A nanobody against excinuclease ABC subunit A

The target is excinuclease ABC subunit A, possibly a single domain of it: MIQSFRCKHTRLLFEGGYPPRFRGFKDTAIRKLTQLDAAQTLEFLRSPPGNQLGALKGDRKEQYSIRINSQFRLCFIWTNNGPTDVEIVDYHS

The starting binder is a nanobody: QVQLQESGGGLVQAGGSLRLSCAASGSSSSIVYAGWYRQAPGKQREFVAISTDRRILYAGSVKGRFTISRDNAKNTVYLQMNSLEPEDTAVYYCNVLMSGGEYWGQGTQVTVSA

Structure prediction before any mutation:
Amino acid sequence: MIQSFRCKHTRLLFEGGYPPRFRGFKDTAIRKLTQLDAAQTLEFLRSPPGNQLGALKGDRKEQYSIRINSQFRLCFIWTNNGPTDVEIVDYHS
Amino acid sequence: QVQLQESGGGLVQAGGSLRLSCAASGSSSSIVYAGWYRQAPGKQREFVAISTDRRILYAGSVKGRFTISRDNAKNTVYLQMNSLEPEDTAVYYCNVLMSGGEYWGQGTQVTVSA
């Protein structure tokens, strides 16, 4: 289960709030957050393939992401106790 | 292969109730999470309800009127819809995540007449 959030807006959305910055993709983001919270292993997140699970580099070394849409990804650190530092991030495409 | 069969939709007068069912077949895996989404004509699909082992979450527009539940022995998820309003008119889709992947139903029409 999700252990921590890096972003208060991402936590608000996970808790059923309505942060305006995520308005256009709220229901996809809620679904991906729910999948992340339910994941028992990192491999679980490779399905469906549209998640495009990937390891990140550079400033986000040690993080993974799954796709929300063409612009936004859900980023996190995977630990033995579950994902930490969960954040919706703008990956301008 | 996993198949979702939705049922329970139809035409109902405002103030009425419907119970939607979504049965998963073709797998012995249990449901990890389940949810209901809806799409009215000309609108984006919107979240209605989600159920996991740890939490249940409702959209604000249906909270207190709709109840999601699950029967894990039957791999079936339900949506009890009470106090229906014309604005609840939409195609309702169930969504389930099982160990083998994520699945969507074909949708069931709910029409609420004034």

Residues are numbered sequentially along each chain, not by an antibody scheme. All structures and outcomes here are computed predictions, not measurements.

The site is largely helical. Target residues D27, I30, R31, T34, Q35 and D37 mix charged, polar and nonpolar side chains, and are joined by M1, F14, G16, F44 and P48. The binder meets them with all three CDR loops and with framework residues Y37, R45, F47 and W104. Each variant is made from the running best, initially the starting design, and compared with it.

G101A adds a methyl group to a CDR3 glycine that grazes target S47. The variant is predicted to preserve affinity. The alanine finds no lasting contact, which suggests that the position lies at the margin of the interface, and the edit is not kept.

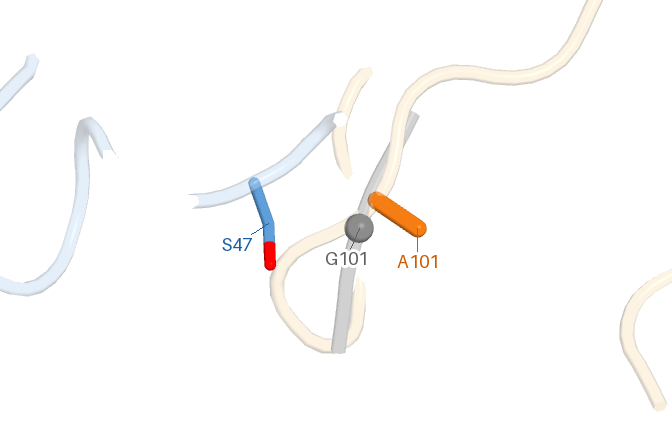
G101A is shown near target S47, with the old side chain gray, the new one orange and the target blue. Here and below, any dashes link polar atoms that lie close in one sampled model; some don't hold up in repeat predictions, and the text doesn't count them.

R55S shortens a CDR2 arginine that rests against target F14. By prediction, this variant may well bind less tightly than the running best. No reliable pose emerges, so its contacts are unknown, but serine is probably too short to stand in for arginine. The binder keeps R55.

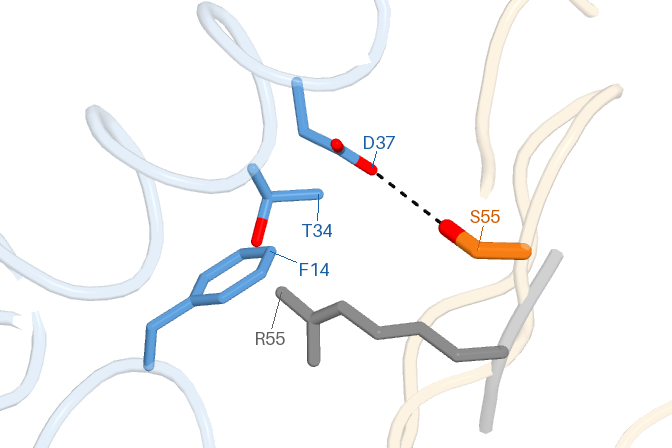
R55S is shown with target F14, T34 and D37.

L57F puts an aromatic ring in place of a CDR2 leucine lying against target G16. With this edit, the modelled complex appears less stable than the running best. The binder cannot be placed with confidence. A rigid ring may fit poorly so close to the target's backbone, and leucine stays.

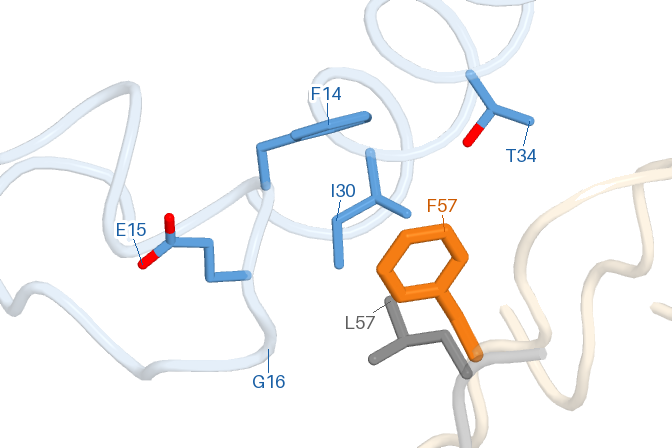
L57F is shown with target F14, E15, G16, I30 and T34.

V32I enlarges a CDR1 valine that touches target F44. Relative to the running best, it gives an equivalent predicted binder. Isoleucine meets the same ring, and binder L57 gains contact with target E15. The extra carbon seems tolerated but unneeded, and valine remains.

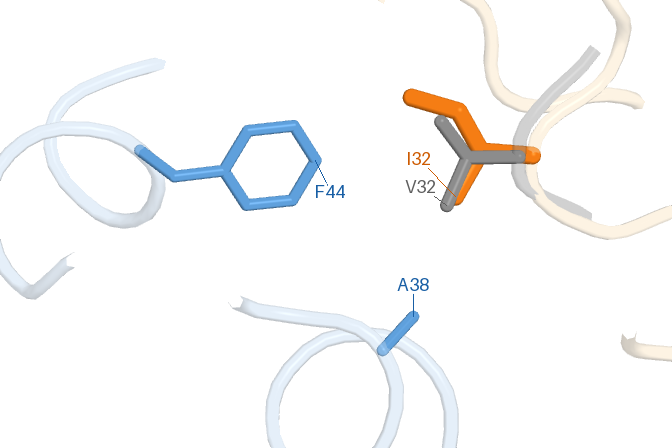
V32I is shown with target A38 and F44.

S99V makes a CDR3 position nonpolar where serine has no lasting target contact. Predicted binding stays about level. Valine only brushes target F44 and S47, probably burying too little surface to matter, so the edit is set aside.

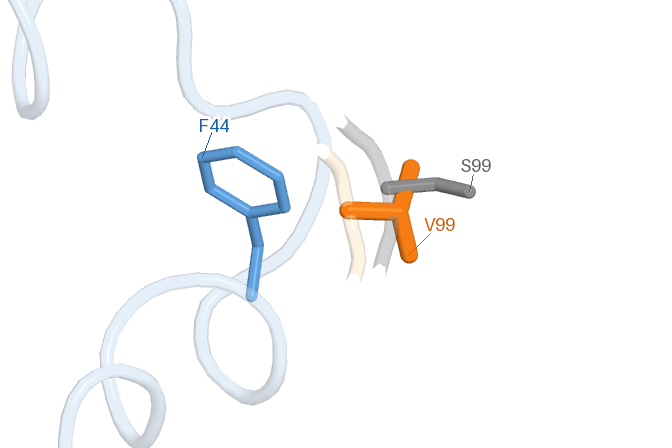
S99V is shown beside target F44.

G100S gives a side chain to a CDR3 glycine that lightly touches target S47. The variant is computed to be affinity-preserving. Serine holds no steady contact, its hydroxyl apparently finding no partner on the target. The starting design remains the running best.

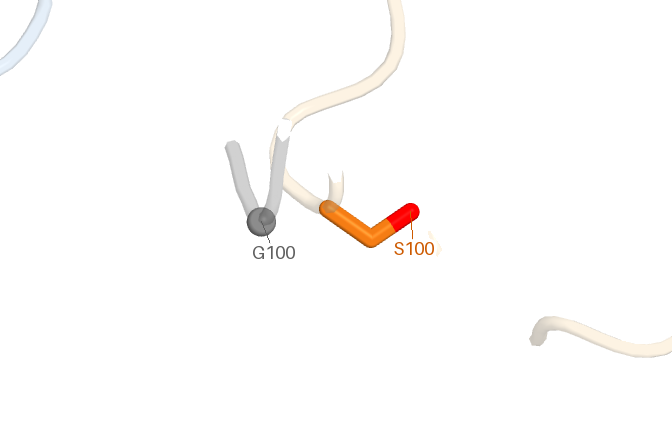
G100S is shown with no target residue near enough to draw.

Y33I exchanges a CDR1 tyrosine, packed against target T34 and Q35, for a branched aliphatic residue. This variant is predicted to bind far more tightly than the running best. Isoleucine keeps both contacts and adds target A38. A compact nonpolar group probably fits this helical face more snugly than a long phenolic one. Y33I is carried forward.

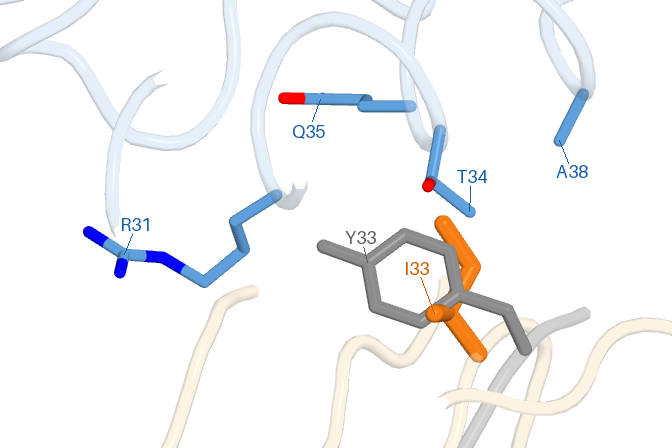
Y33I is shown with target R31, T34, Q35 and A38.

E102I replaces a CDR3 glutamate that forms a salt bridge with target R31 and leans on target P48. Carrying it, the modelled complex appears far less stable than the running best. No dependable pose is found. The likely cause is that isoleucine cannot pair with the arginine's positive charge, and glutamate is retained.

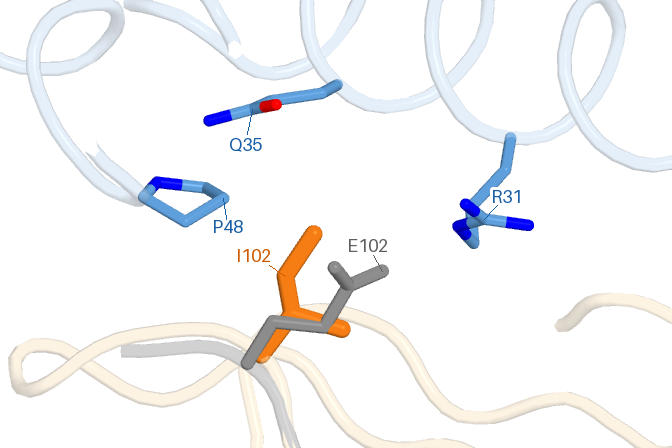
E102I is laid onto the earlier design's pose, with target R31, Q35 and P48.

I50V trims a carbon from a CDR2 isoleucine in contact with target T34. The result is predicted to be about as good a binder as the running best. Valine still reaches that threonine, and binder Y37 picks up target R31. Either branched residue seems to suffice, and isoleucine stays.

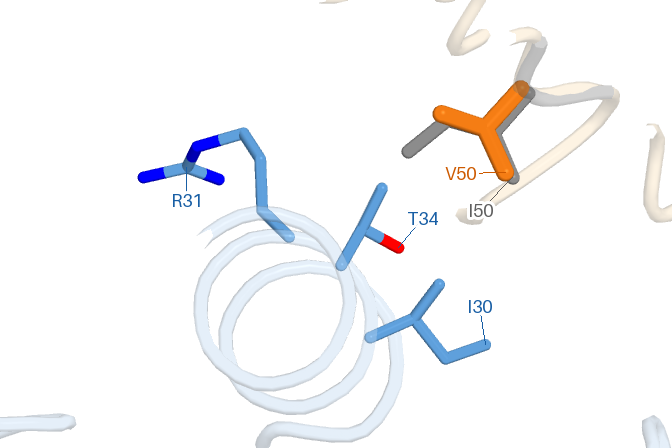
I50V is shown with target I30, R31 and T34.

L97R places a long, charged side chain where a CDR3 leucine sits against target Q35 and F44. Predicted binding goes up. Arginine lies along target F44 and S47 and hydrogen-bonds to the backbone of both. Elsewhere, binder Y37 gains contact with target R31 and binder E102 a hydrogen bond to target Q35, while binder R55 loses a salt bridge to target D37. Backbone carbonyls are good partners for a guanidinium group, which plausibly explains the gain. L97R joins Y33I in the running best.

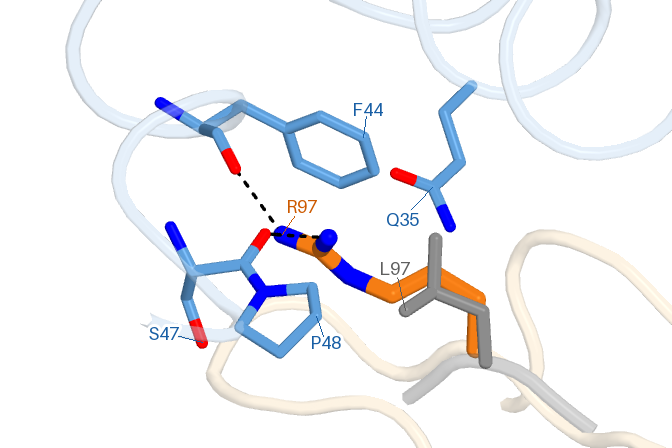
L97R is shown with target Q35, F44, S47 and P48.

R55L replaces the CDR2 arginine, which now rests on target F14 and hydrogen-bonds to its backbone and to target T34. The variant is predicted to lower affinity. Leucine keeps the packing but makes neither bond. Binder R54 also loses its hydrogen bond to the backbone of target D37, and binder L57 leaves target G16. Nonpolar contact alone seems insufficient here, so the edit is dropped.

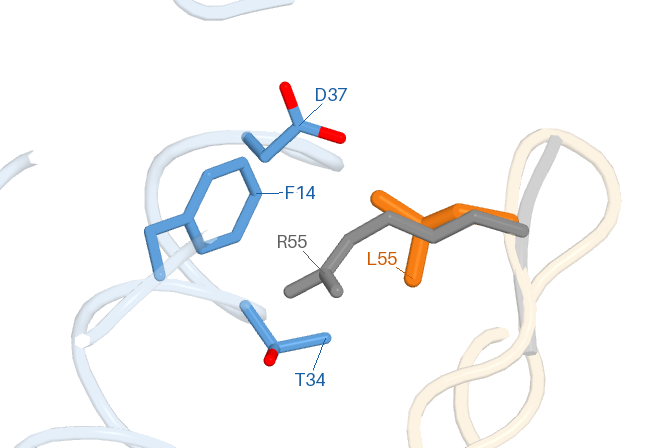
R55L is shown with target F14, T34 and D37.

S99R introduces a positive charge at the CDR3 serine, which now skims target F44. By prediction, the variant may well bind as tightly as the running best. Arginine makes the same faint contact, suggesting that the side chain mostly faces solvent. Serine remains.

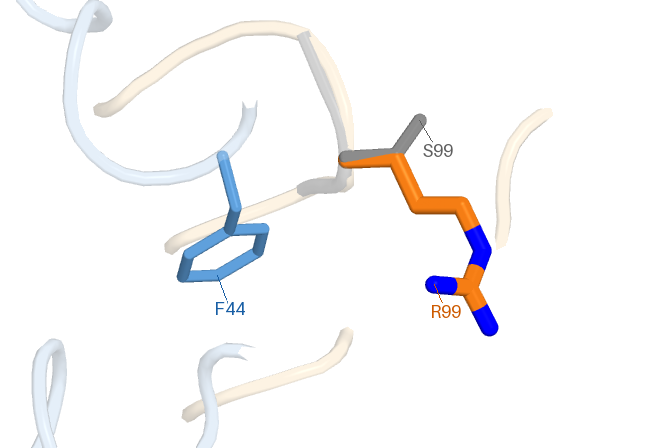
S99R is shown beside target F44.

E102A truncates the CDR3 glutamate, which touches target R31 and P48, pairs with the charge of R31 and hydrogen-bonds to target Q35. The modelled complex appears much less stable than the running best. Its pose is uncertain. Since alanine and the bulkier isoleucine fare alike, the missing carboxylate is a likelier cause than size, and the binder keeps E102.

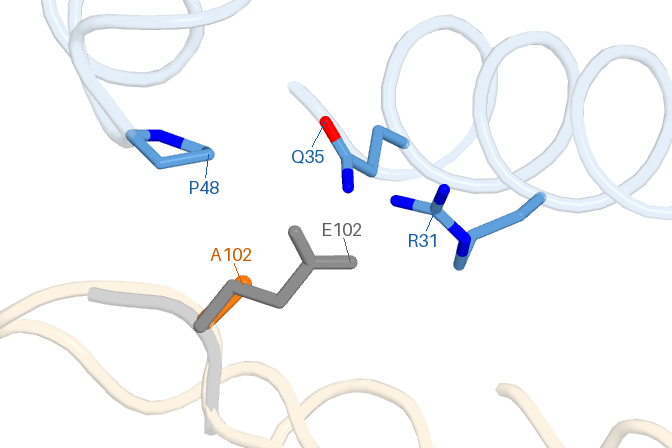
E102A is laid onto the earlier design's pose, with target R31, Q35 and P48.

T52S removes a methyl group from a CDR2 threonine that only just reaches target T34. Relative to the running best, it makes a better predicted binder. Serine touches the target just as lightly, and binder R54 loses its hydrogen bond to the backbone of target D37, so the contacts do not explain the improvement. T52S is carried forward with Y33I/L97R.

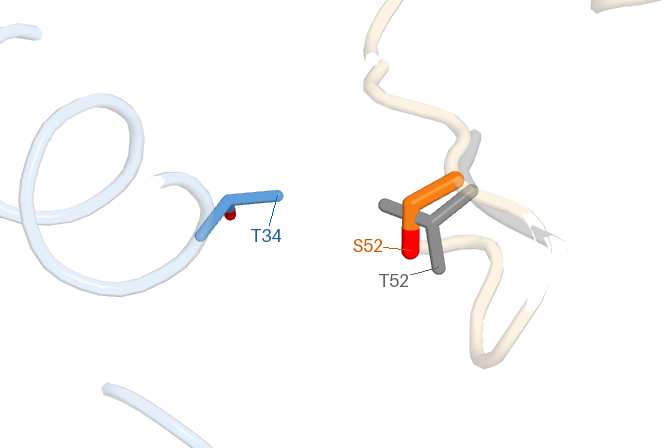
T52S is shown beside target T34.

R55K substitutes another positive residue for the CDR2 arginine that lies on target F14 and bonds to its backbone and to target T34. Predicted binding stays put. Lysine keeps the packing and the backbone bond but not the bond to T34, while binder I50 gains target I30. Set beside serine and leucine, this suggests that a long, positive donor reaching the backbone is what counts. The running best retains arginine.

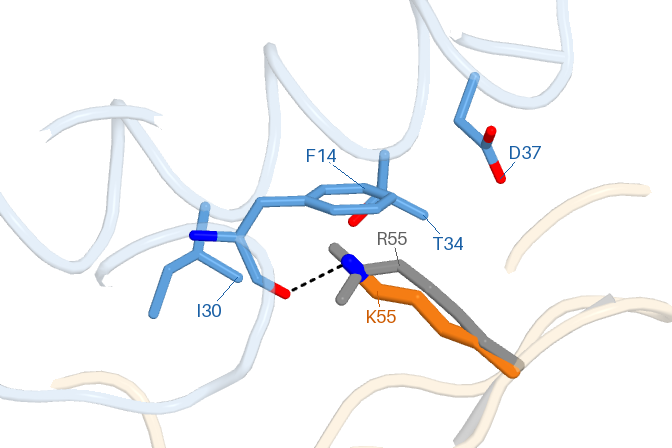
R55K is shown with target F14, I30, T34 and D37.

R97P puts proline in place of the CDR3 arginine that lies along target F44 and S47 and bonds to their backbone. The variant is computed to be strongly affinity-lowering. Proline touches target Q35 and P48 instead, without those bonds. Binder I50 gains target R31, but binder R45, G100 and E102 lose, respectively, a salt bridge to target D27, a backbone hydrogen bond to target S47 and contact with target P48. Proline lacks a donor and may also distort the loop. It is not kept.

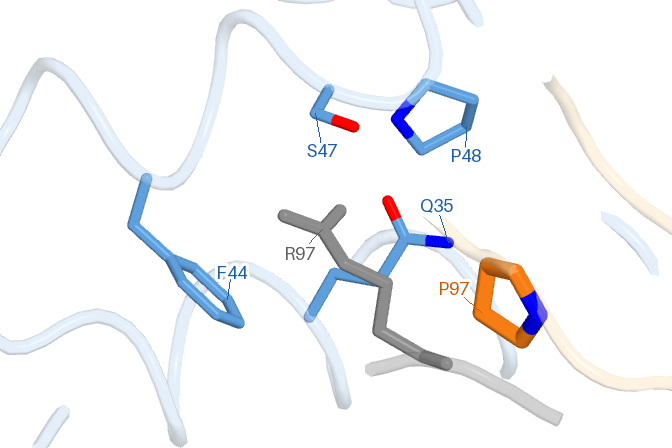
R97P is shown with target Q35, F44, S47 and P48.

R97Y sets an aromatic ring where that arginine engages target F44 and S47. This variant is expected to bind far less tightly than the running best. Tyrosine contacts target R31, Q35 and F44 but makes no bonds to the backbone. Binder I50 gains target R31, while binder Y37 and R45 lose their hold on target D27, and binder G100 its bond to target S47. The ring may push the binder out of register, and arginine stays.

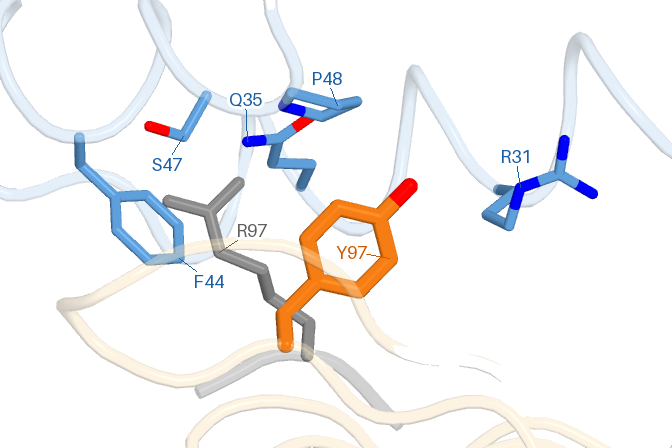
R97Y is shown with target R31, Q35, F44, S47 and P48.

R97L returns the starting leucine in place of the arginine bonded to target F44 and S47. Carrying it, the modelled complex appears less stable than the running best. Leucine settles against target Q35 and F44, and binder I50 gains target I30 and R31. Binder I33 loses target A38, binder G100 its bond to target S47, and binder E102 its packing against target R31. The reversal supports the inference that arginine's hydrogen bonds matter, and it is not adopted.

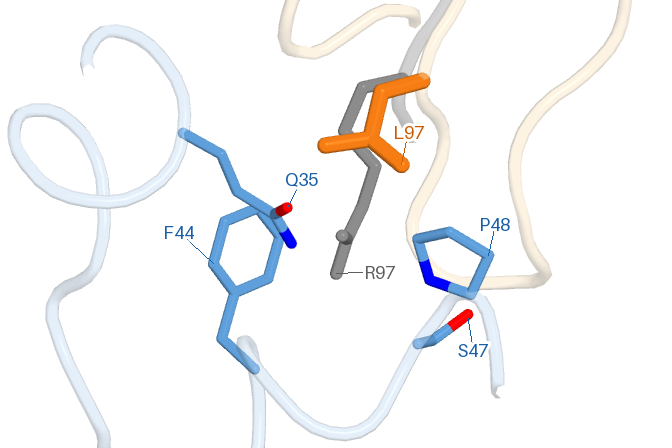
R97L is shown with target Q35, F44, S47 and P48.

S52Q lengthens the CDR2 serine that grazes target T34. Relative to the running best, it makes a far poorer predicted binder. There is no trustworthy pose to inspect, but the order of serine, then threonine, then glutamine suggests that room is limited here. Serine is retained.

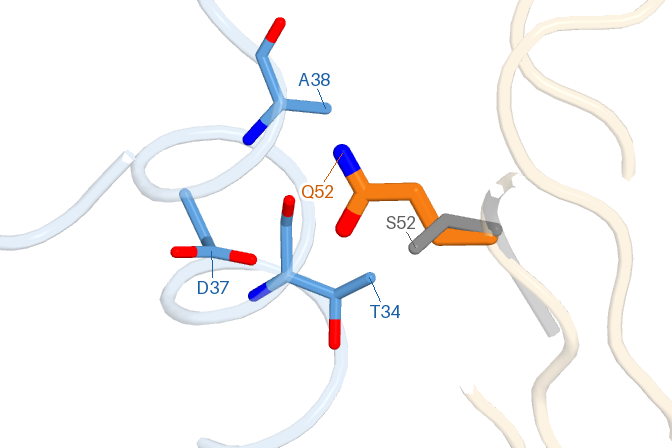
S52Q is laid onto the earlier design's pose, with target T34, D37 and A38.

The best design overall is Y33I/T52S/L97R, which has a confidently modelled interface and is predicted to bind far better than the start: QVQLQESGGGLVQAGGSLRLSCAASGSSSSIVIAGWYRQAPGKQREFVAISSDRRILYAGSVKGRFTISRDNAKNTVYLQMNSLEPEDTAVYYCNVRMSGGEYWGQGTQVTVSA

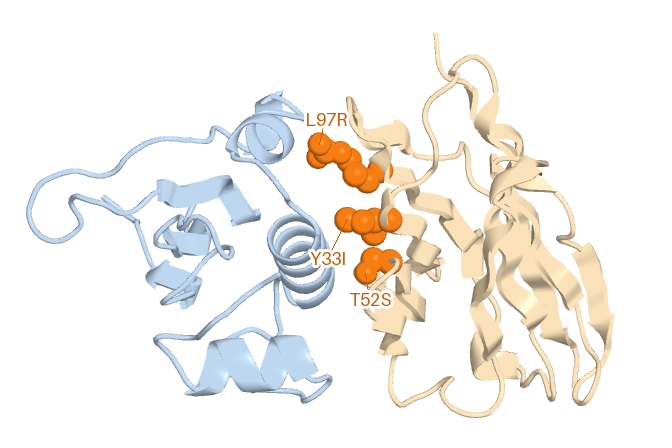
The whole final complex is shown with the target pale blue, the binder pale orange and the Y33I/T52S/L97R side chains as orange spheres.

Against this target, the predictions favor a binder that combines compact packing with well-placed polar groups. Binder position 33 does best with isoleucine against target T34, Q35 and A38, and position 52 with a small serine. Position 97 favors arginine bonded to the backbone of target F44 and S47, position 102 a glutamate paired with target R31, and position 55 an arginine or lysine reaching the backbone of target F14. Binder R54 and the framework contacts around target D27, I30 and R31 complete the interface, though no variant tests them directly.

The predictions disfavor removing the charge at binder position 55 or 102, placing leucine and especially proline or tyrosine at 97, and using the bulkier tyrosine at 33, glutamine at 52 or phenylalanine at 57. The edits tried at 32, 50 and 99 to 101 make little predicted difference.